Target, a leucine-rich repeat domain-containing protein from Bacteroidaceae (possibly one domain of it): MKNSKENNNRMNTSIDLSRSETELCSNAFYGNKTVEKVILPDYADTVPANLFKGCINLKEVTLPMDPDIGEAAFEGCKSLTDIHISFYVGSIATNAFRGCRENIRFHADSSGINPKTLKQHIEKELGHSIELYDISGNLVVSTD

Starting nanobody (VHH): EVQLVESGGGLVQAGGSLRLSCVASGIIIGNRVLAWYRQPPGNERDWVATIFKDKTYYADSVKGRFTVSRDNAKNTLYLQMNSLEPEDTATYYCWDLQYRIWGQGTLVTVSS

The site was made mostly of target loops: D42, Y43 and D45; M65 and D66; S86 to Y88; and D109 to N114, with helical T117 nearby. The nanobody met it through its CDRs and the framework residues Y37 and W47. Numbering is sequential along each chain and follows no antibody scheme. All structures and effects on binding here are a prediction model's presumably reasonable guesses, and none was measured. Each variant was built on and compared with the current lead, initially the starting nanobody.

F52→H/R100→E made the modelled interaction much weaker. In CDR2, F52 had rested against the target's Y43, M65 and D66, while R100 in CDR3 only grazed target D109 and I135. The variant could not be placed reliably. Histidine is smaller and more polar than phenylalanine, and glutamate would bring a negative charge near D109, so either swap could have been responsible.

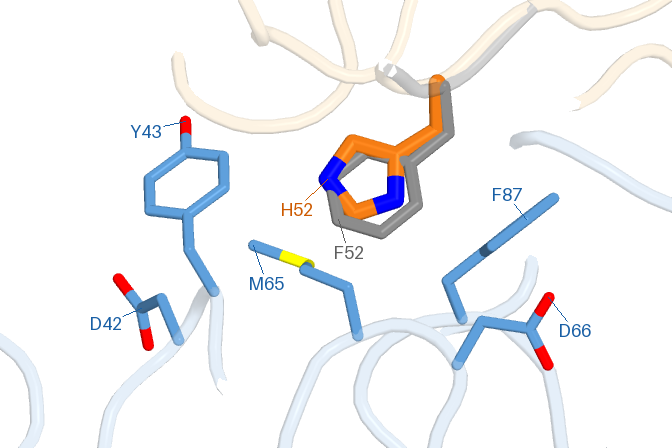
F52→H overlaid on the earlier pose near target Y43, M65 and D66, with the old side chain gray, the new one orange and target residues blue. Only one of the repeated predictions is pictured each time, with dashes for its possible hydrogen bonds; the description keeps to bonds found in a majority of the models.

With Y57→S, predicted affinity fell sharply. This CDR2 tyrosine had hydrogen-bonded to the target's D66 and packed against its F87 and Y88, and without it no dependable pose emerged. Serine keeps a hydroxyl, but probably cannot reach as far, and has no ring to lay against the target's aromatics.

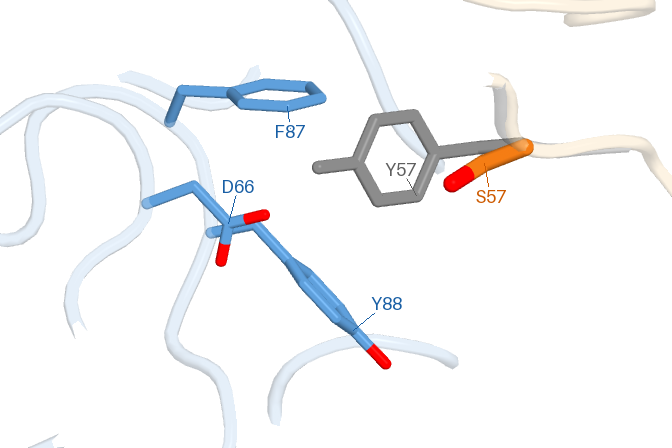
Y57→S overlaid on the earlier pose, with target D66, F87 and Y88.

Y57→D/L97→R ranked worse, and its position on the target was uncertain. Aspartate removed the ring at 57 and would put a negative charge near target D66. In CDR3, a long, charged arginine replaced the leucine that had touched target M65. Losing the tyrosine could have been enough, so this variant said little about arginine at 97.

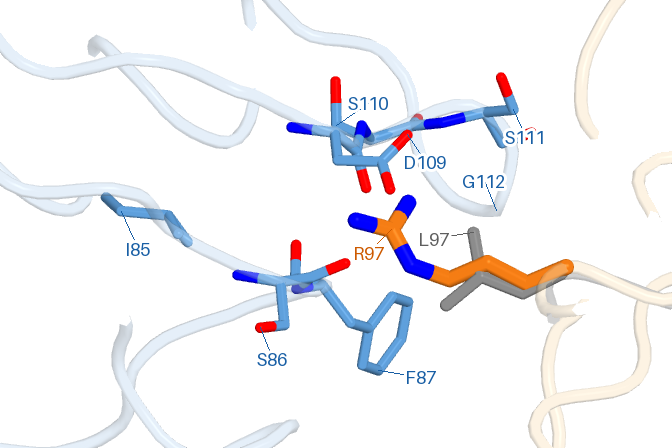
L97→R overlaid on the earlier pose, with target S86, F87 and D109 to G112.

Computed binding went down with L97→F/R100→H. The phenylalanine kept the leucine's contact with target M65 and also reached S110, while the histidine lost the arginine's faint touch on the target. A larger hydrophobic group may have been a poor match for the polar surroundings of position 97, though the two swaps could not be separated.

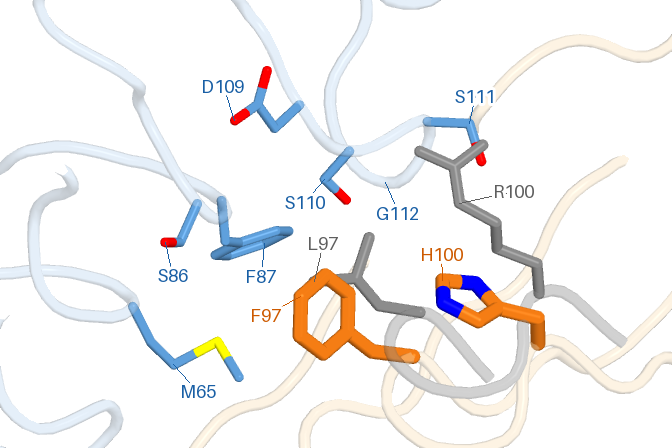
L97→F/R100→H, with target M65, S86, F87 and D109 to G112.

For R32→K/Y57→I, predicted binding was greatly reduced, with no trustworthy pose. R32 in CDR1 had only brushed the target's Y43, and lysine preserved its charge, which made position 57 the likelier cause. Isoleucine is hydrophobic, but offers neither a flat face for target F87 and Y88 nor a hydrogen bond for D66.

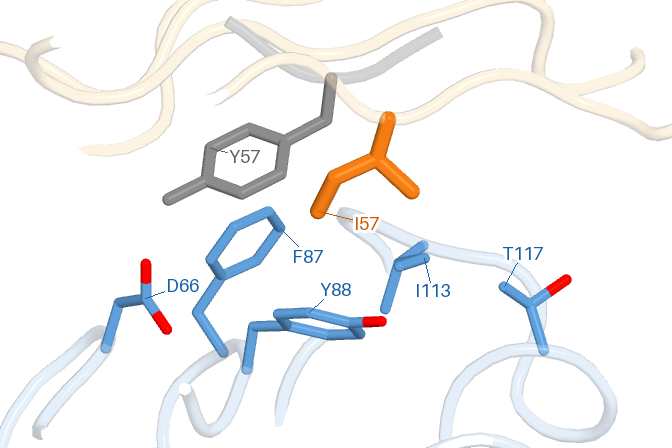
Y57→I, with target D66, F87, Y88, I113 and T117.

W95→N weakened the modelled interaction. The CDR3 tryptophan had packed against target S111, whereas asparagine made no lasting contact. The binder's L97 also left target M65, and its Q98 gained hydrogen bonds to target D42 and Y43. These apparently did not make up for the large ring, which may also have helped hold CDR3 in place.

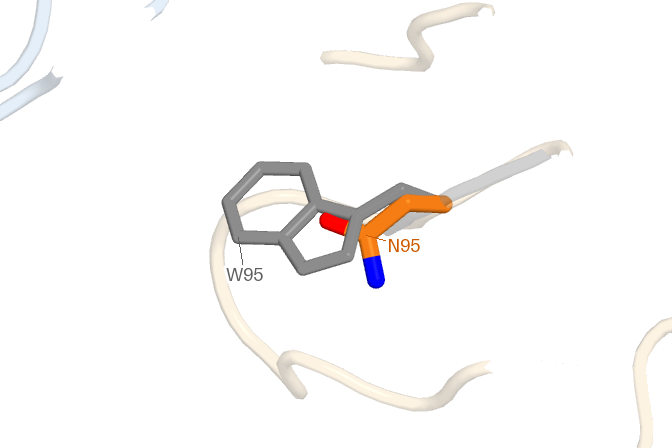
W95→N with the old binder overlaid on the new pose, where no target residue is near enough to be drawn.

F52→M ranked far worse and left the model unsure where the nanobody sat. Methionine is hydrophobic and close to phenylalanine in size, but it is flexible and has no ring. The patch formed by target Y43, M65 and D66 seemed to need a rigid, flat side chain.

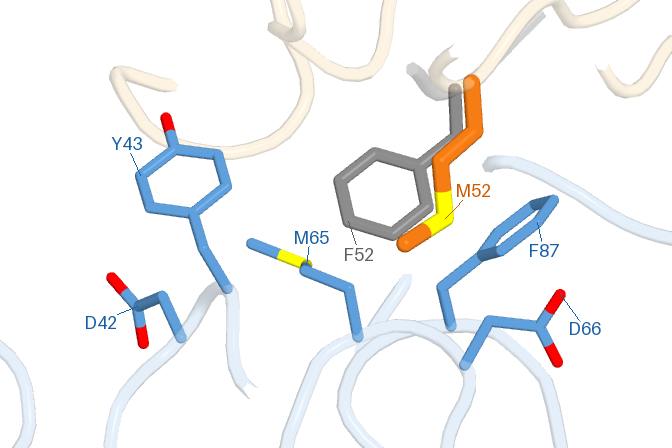
F52→M, with target D42, Y43, M65, D66 and F87.

Predicted affinity rose with F52→Y/D54→S, and this variant became the current lead. Tyrosine packed against the same target residues as phenylalanine, Y43, M65 and D66, and neither residue at CDR2 position 54 made steady contact. The contacts therefore did not explain the gain. A hydroxyl might suit the patch's polar rim, or removing an aspartate might help near an acidic surface, but neither swap was tested alone.

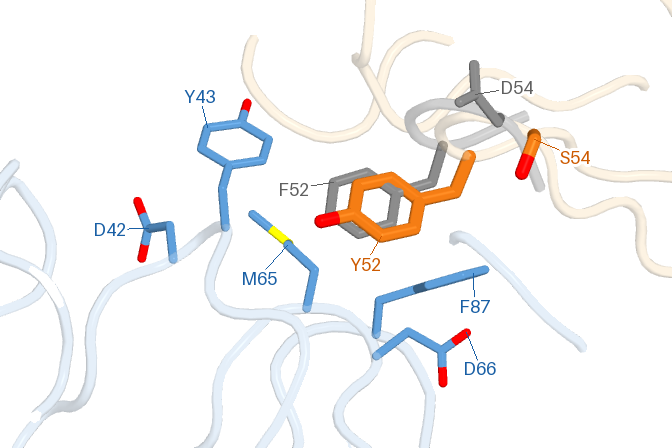
F52→Y/D54→S, with target D42, Y43, M65, D66 and F87.

L97→K improved predicted binding and was carried forward. In the current lead, leucine had only packed against target M65 and S110. Lysine lay along M65 and F87, formed a salt bridge with D109, and hydrogen-bonded to the S111 side chain and the backbone of S86, D109 and S111. Its carbon chain could plausibly do the leucine's job while its amine reached oxygens that leucine could not use.

Nearby, the binder's R100 traded a backbone hydrogen bond with target D109 for a salt bridge. Framework Y37 moved its hydrogen bond from the backbone of target S111 to that of G112, and W47 gained packing against G112.

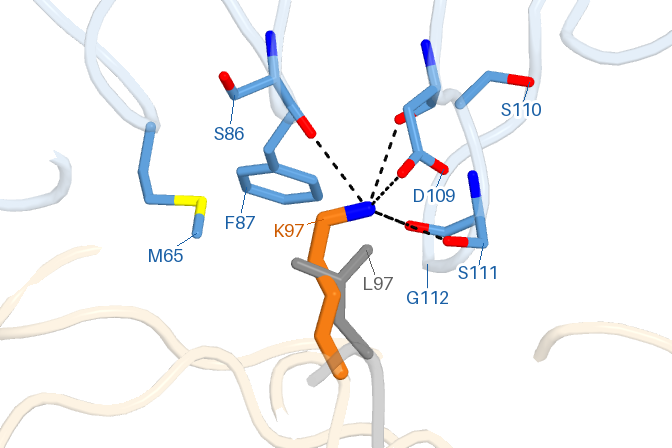
L97→K, with target M65, S86, F87 and D109 to G112.

V33→D sent computed binding down steeply, and no reliable pose remained. The CDR1 valine had sat against the target's M65 and F87. Burying a carboxylate against these nonpolar side chains would mean stripping away its water with little in return, a likely reason for the drop.

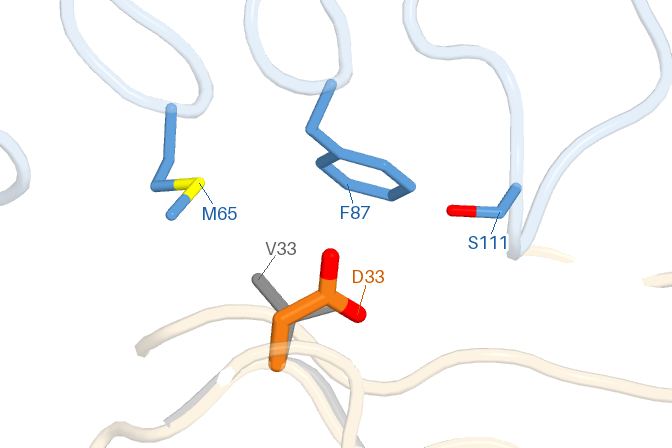
V33→D overlaid on the earlier pose, with target M65, F87 and S111.

The modelled interaction was weaker with V33→L. Leucine still touched target M65 and F87, and the binder's K97 gained packing against S86. However, hydrogen bonds were lost from binder Y37 to the target's G112 backbone, from K97 to the D109 backbone and from R100 to S111. The extra bulk may have nudged the neighbouring polar contacts out of line.

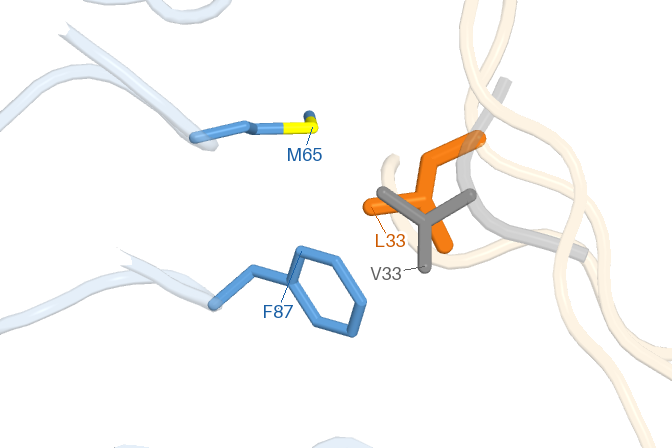
V33→L, with target M65 and F87.

Y57→S, now made on the lead carrying Y52, S54 and K97, again ranked far worse. Here the tyrosine had packed against target I113 as well as F87 and Y88, and still hydrogen-bonded to D66. With serine the placement became uncertain, suggesting that the gains elsewhere had not made this ring dispensable.

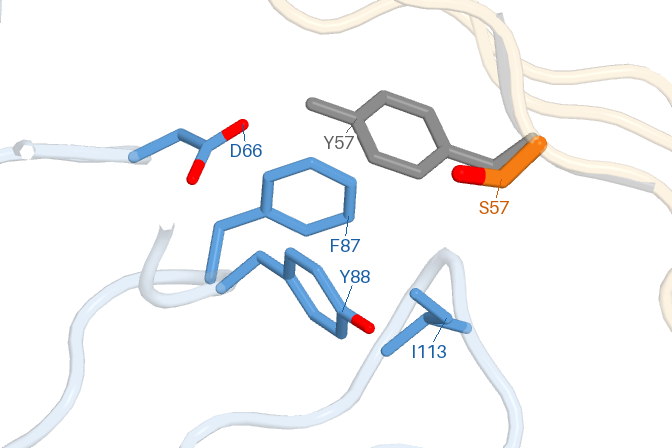
Y57→S overlaid on the earlier pose, with target D66, F87, Y88 and I113.

Predicted affinity fell with K97→S/R100→M. Both original residues had formed salt bridges with target D109 and hydrogen bonds with S111, and neither replacement held on to the target. The binder's Y37 slipped back from the G112 backbone to that of S111, and W47 exchanged packing on G112 for T117. The result fitted a preference for long, positive side chains here, without showing how much each mattered.

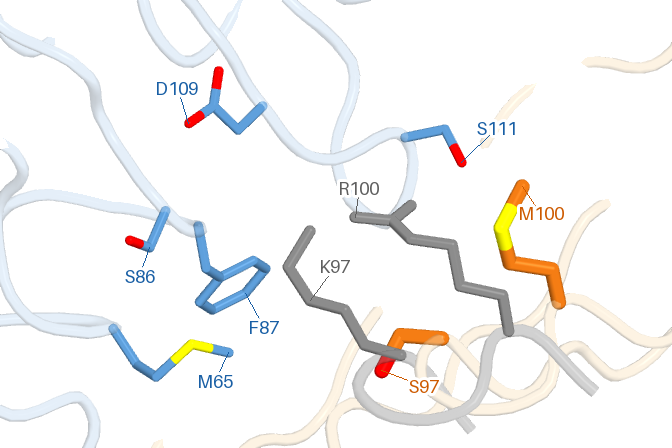
K97→S/R100→M, with target M65, S86, F87, D109 and S111.

V33→F reduced predicted binding. Phenylalanine kept the packing against target M65 and F87, and its backbone hydrogen-bonded to Y43, but the nanobody shifted. New contacts formed from binder W47 to target F87, Y52 to the Y43 backbone and K53 to D45. Meanwhile binder Y37, W47 and T50 all lost their hydrogen bonds to the G112 backbone. As with leucine, a larger side chain seemed to fit only at the expense of bonds to that target loop.

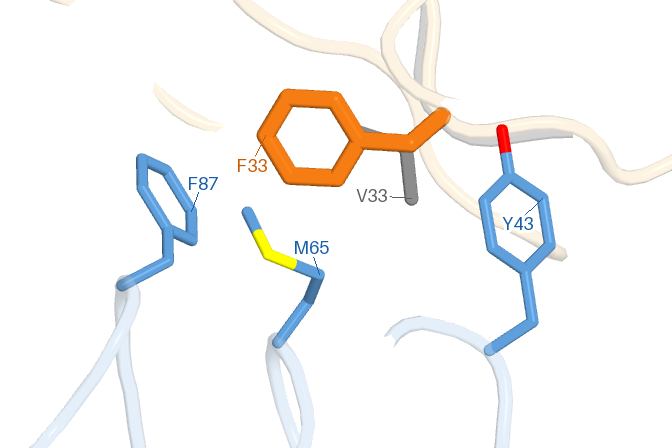
V33→F with the old binder overlaid on the new pose, showing target Y43, M65 and F87.

Computed binding went up with T50→S, giving a new current lead. Like threonine, serine at this CDR2 position packed against target F87 and hydrogen-bonded to the G112 backbone. Dropping the methyl group may have eased a tight fit while keeping the hydroxyl, but the unchanged contacts at this position gave no clear explanation.

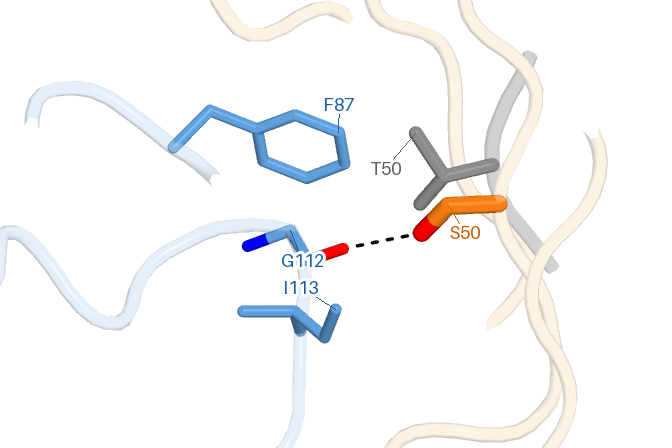
T50→S, with target F87, G112 and I113.

Y57→K/K97→Q ranked much worse. Although opposite in charge to target D66, the lysine at 57 hardly reached it, and the tyrosine's packing against F87, Y88 and I113 was gone. Glutamine at 97 kept the contact with target M65 and the hydrogen bond to the S86 backbone, but lost those to S111. The binder's Y37 also let go of G112. Both swaps removed contacts, and the earlier serine variants suggested that losing Y57 could account for much of the fall.

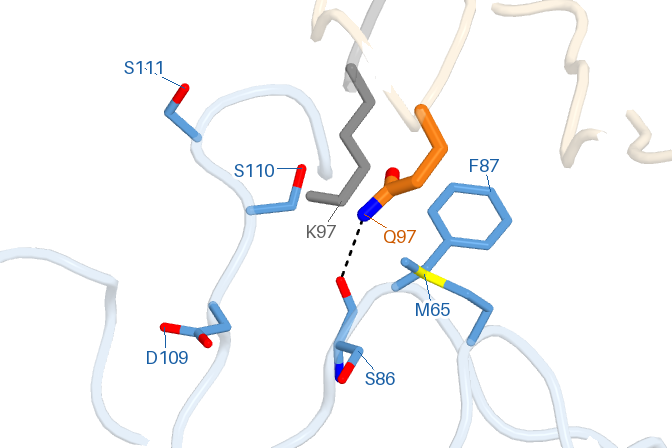
K97→Q, with target M65, S86, F87 and D109 to S111.

With V33→R, the modelled interaction became far weaker and no convincing pose was found. In the current lead, valine had packed against target F87. Arginine brought both bulk and charge to a position that appeared, from the other swaps there, to tolerate neither.

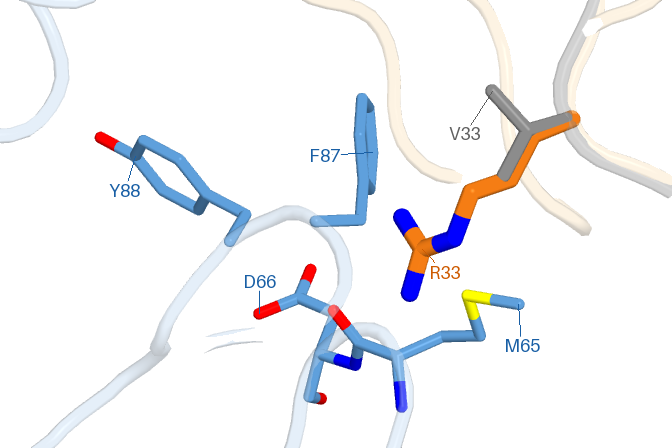
V33→R overlaid on the earlier pose, with target M65, D66, F87 and Y88.

The best design overall carried T50→S/F52→Y/D54→S/L97→K. It ranked far better than the starting nanobody, and its interface was predicted with confidence.

Final sequence: EVQLVESGGGLVQAGGSLRLSCVASGIIIGNRVLAWYRQPPGNERDWVASIYKSKTYYADSVKGRFTVSRDNAKNTLYLQMNSLEPEDTATYYCWDKQYRIWGQGTLVTVSS

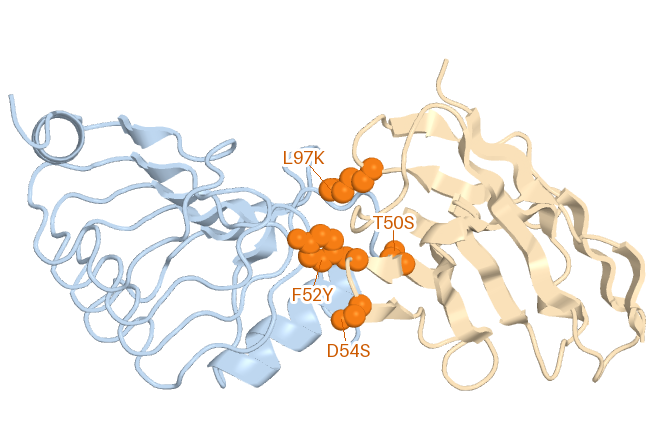
The whole final complex, with the target pale blue, the binder pale orange and the side chains that differ from the start shown as orange spheres.

Against this target, the predictions favored aromatic rings in CDR2. Binder position 57 needed tyrosine, which covered target F87, Y88 and I113 while hydrogen-bonding to D66. Position 52 suited a six-membered aromatic ring against target Y43, M65 and D66, with tyrosine preferred when paired with S54. Beside target F87, small residues did best: valine at 33, and serine at 50, which also bonded to the G112 backbone.

In CDR3, the predictions favored tryptophan at 95 against target S111, and lysine at 97, lying along M65 and hydrogen-bonding to S86 and S111. That lysine's salt bridge to D109 was not evident in the final model, so the hydrogen bonds were its more consistent feature. Binder Y37 and W47 held the target's G112 backbone, while K53 and K55 paired with target D45 and D66, although none of these positions was varied.

The changes to avoid, by these predictions, were losing the ring at 52, 57 or 95, adding bulk or charge at 33, and removing the positive charges at 97 and 100 together. New contacts elsewhere did not compensate in variants that gave up hydrogen bonds to the target loop around S111 and G112 without replacing them.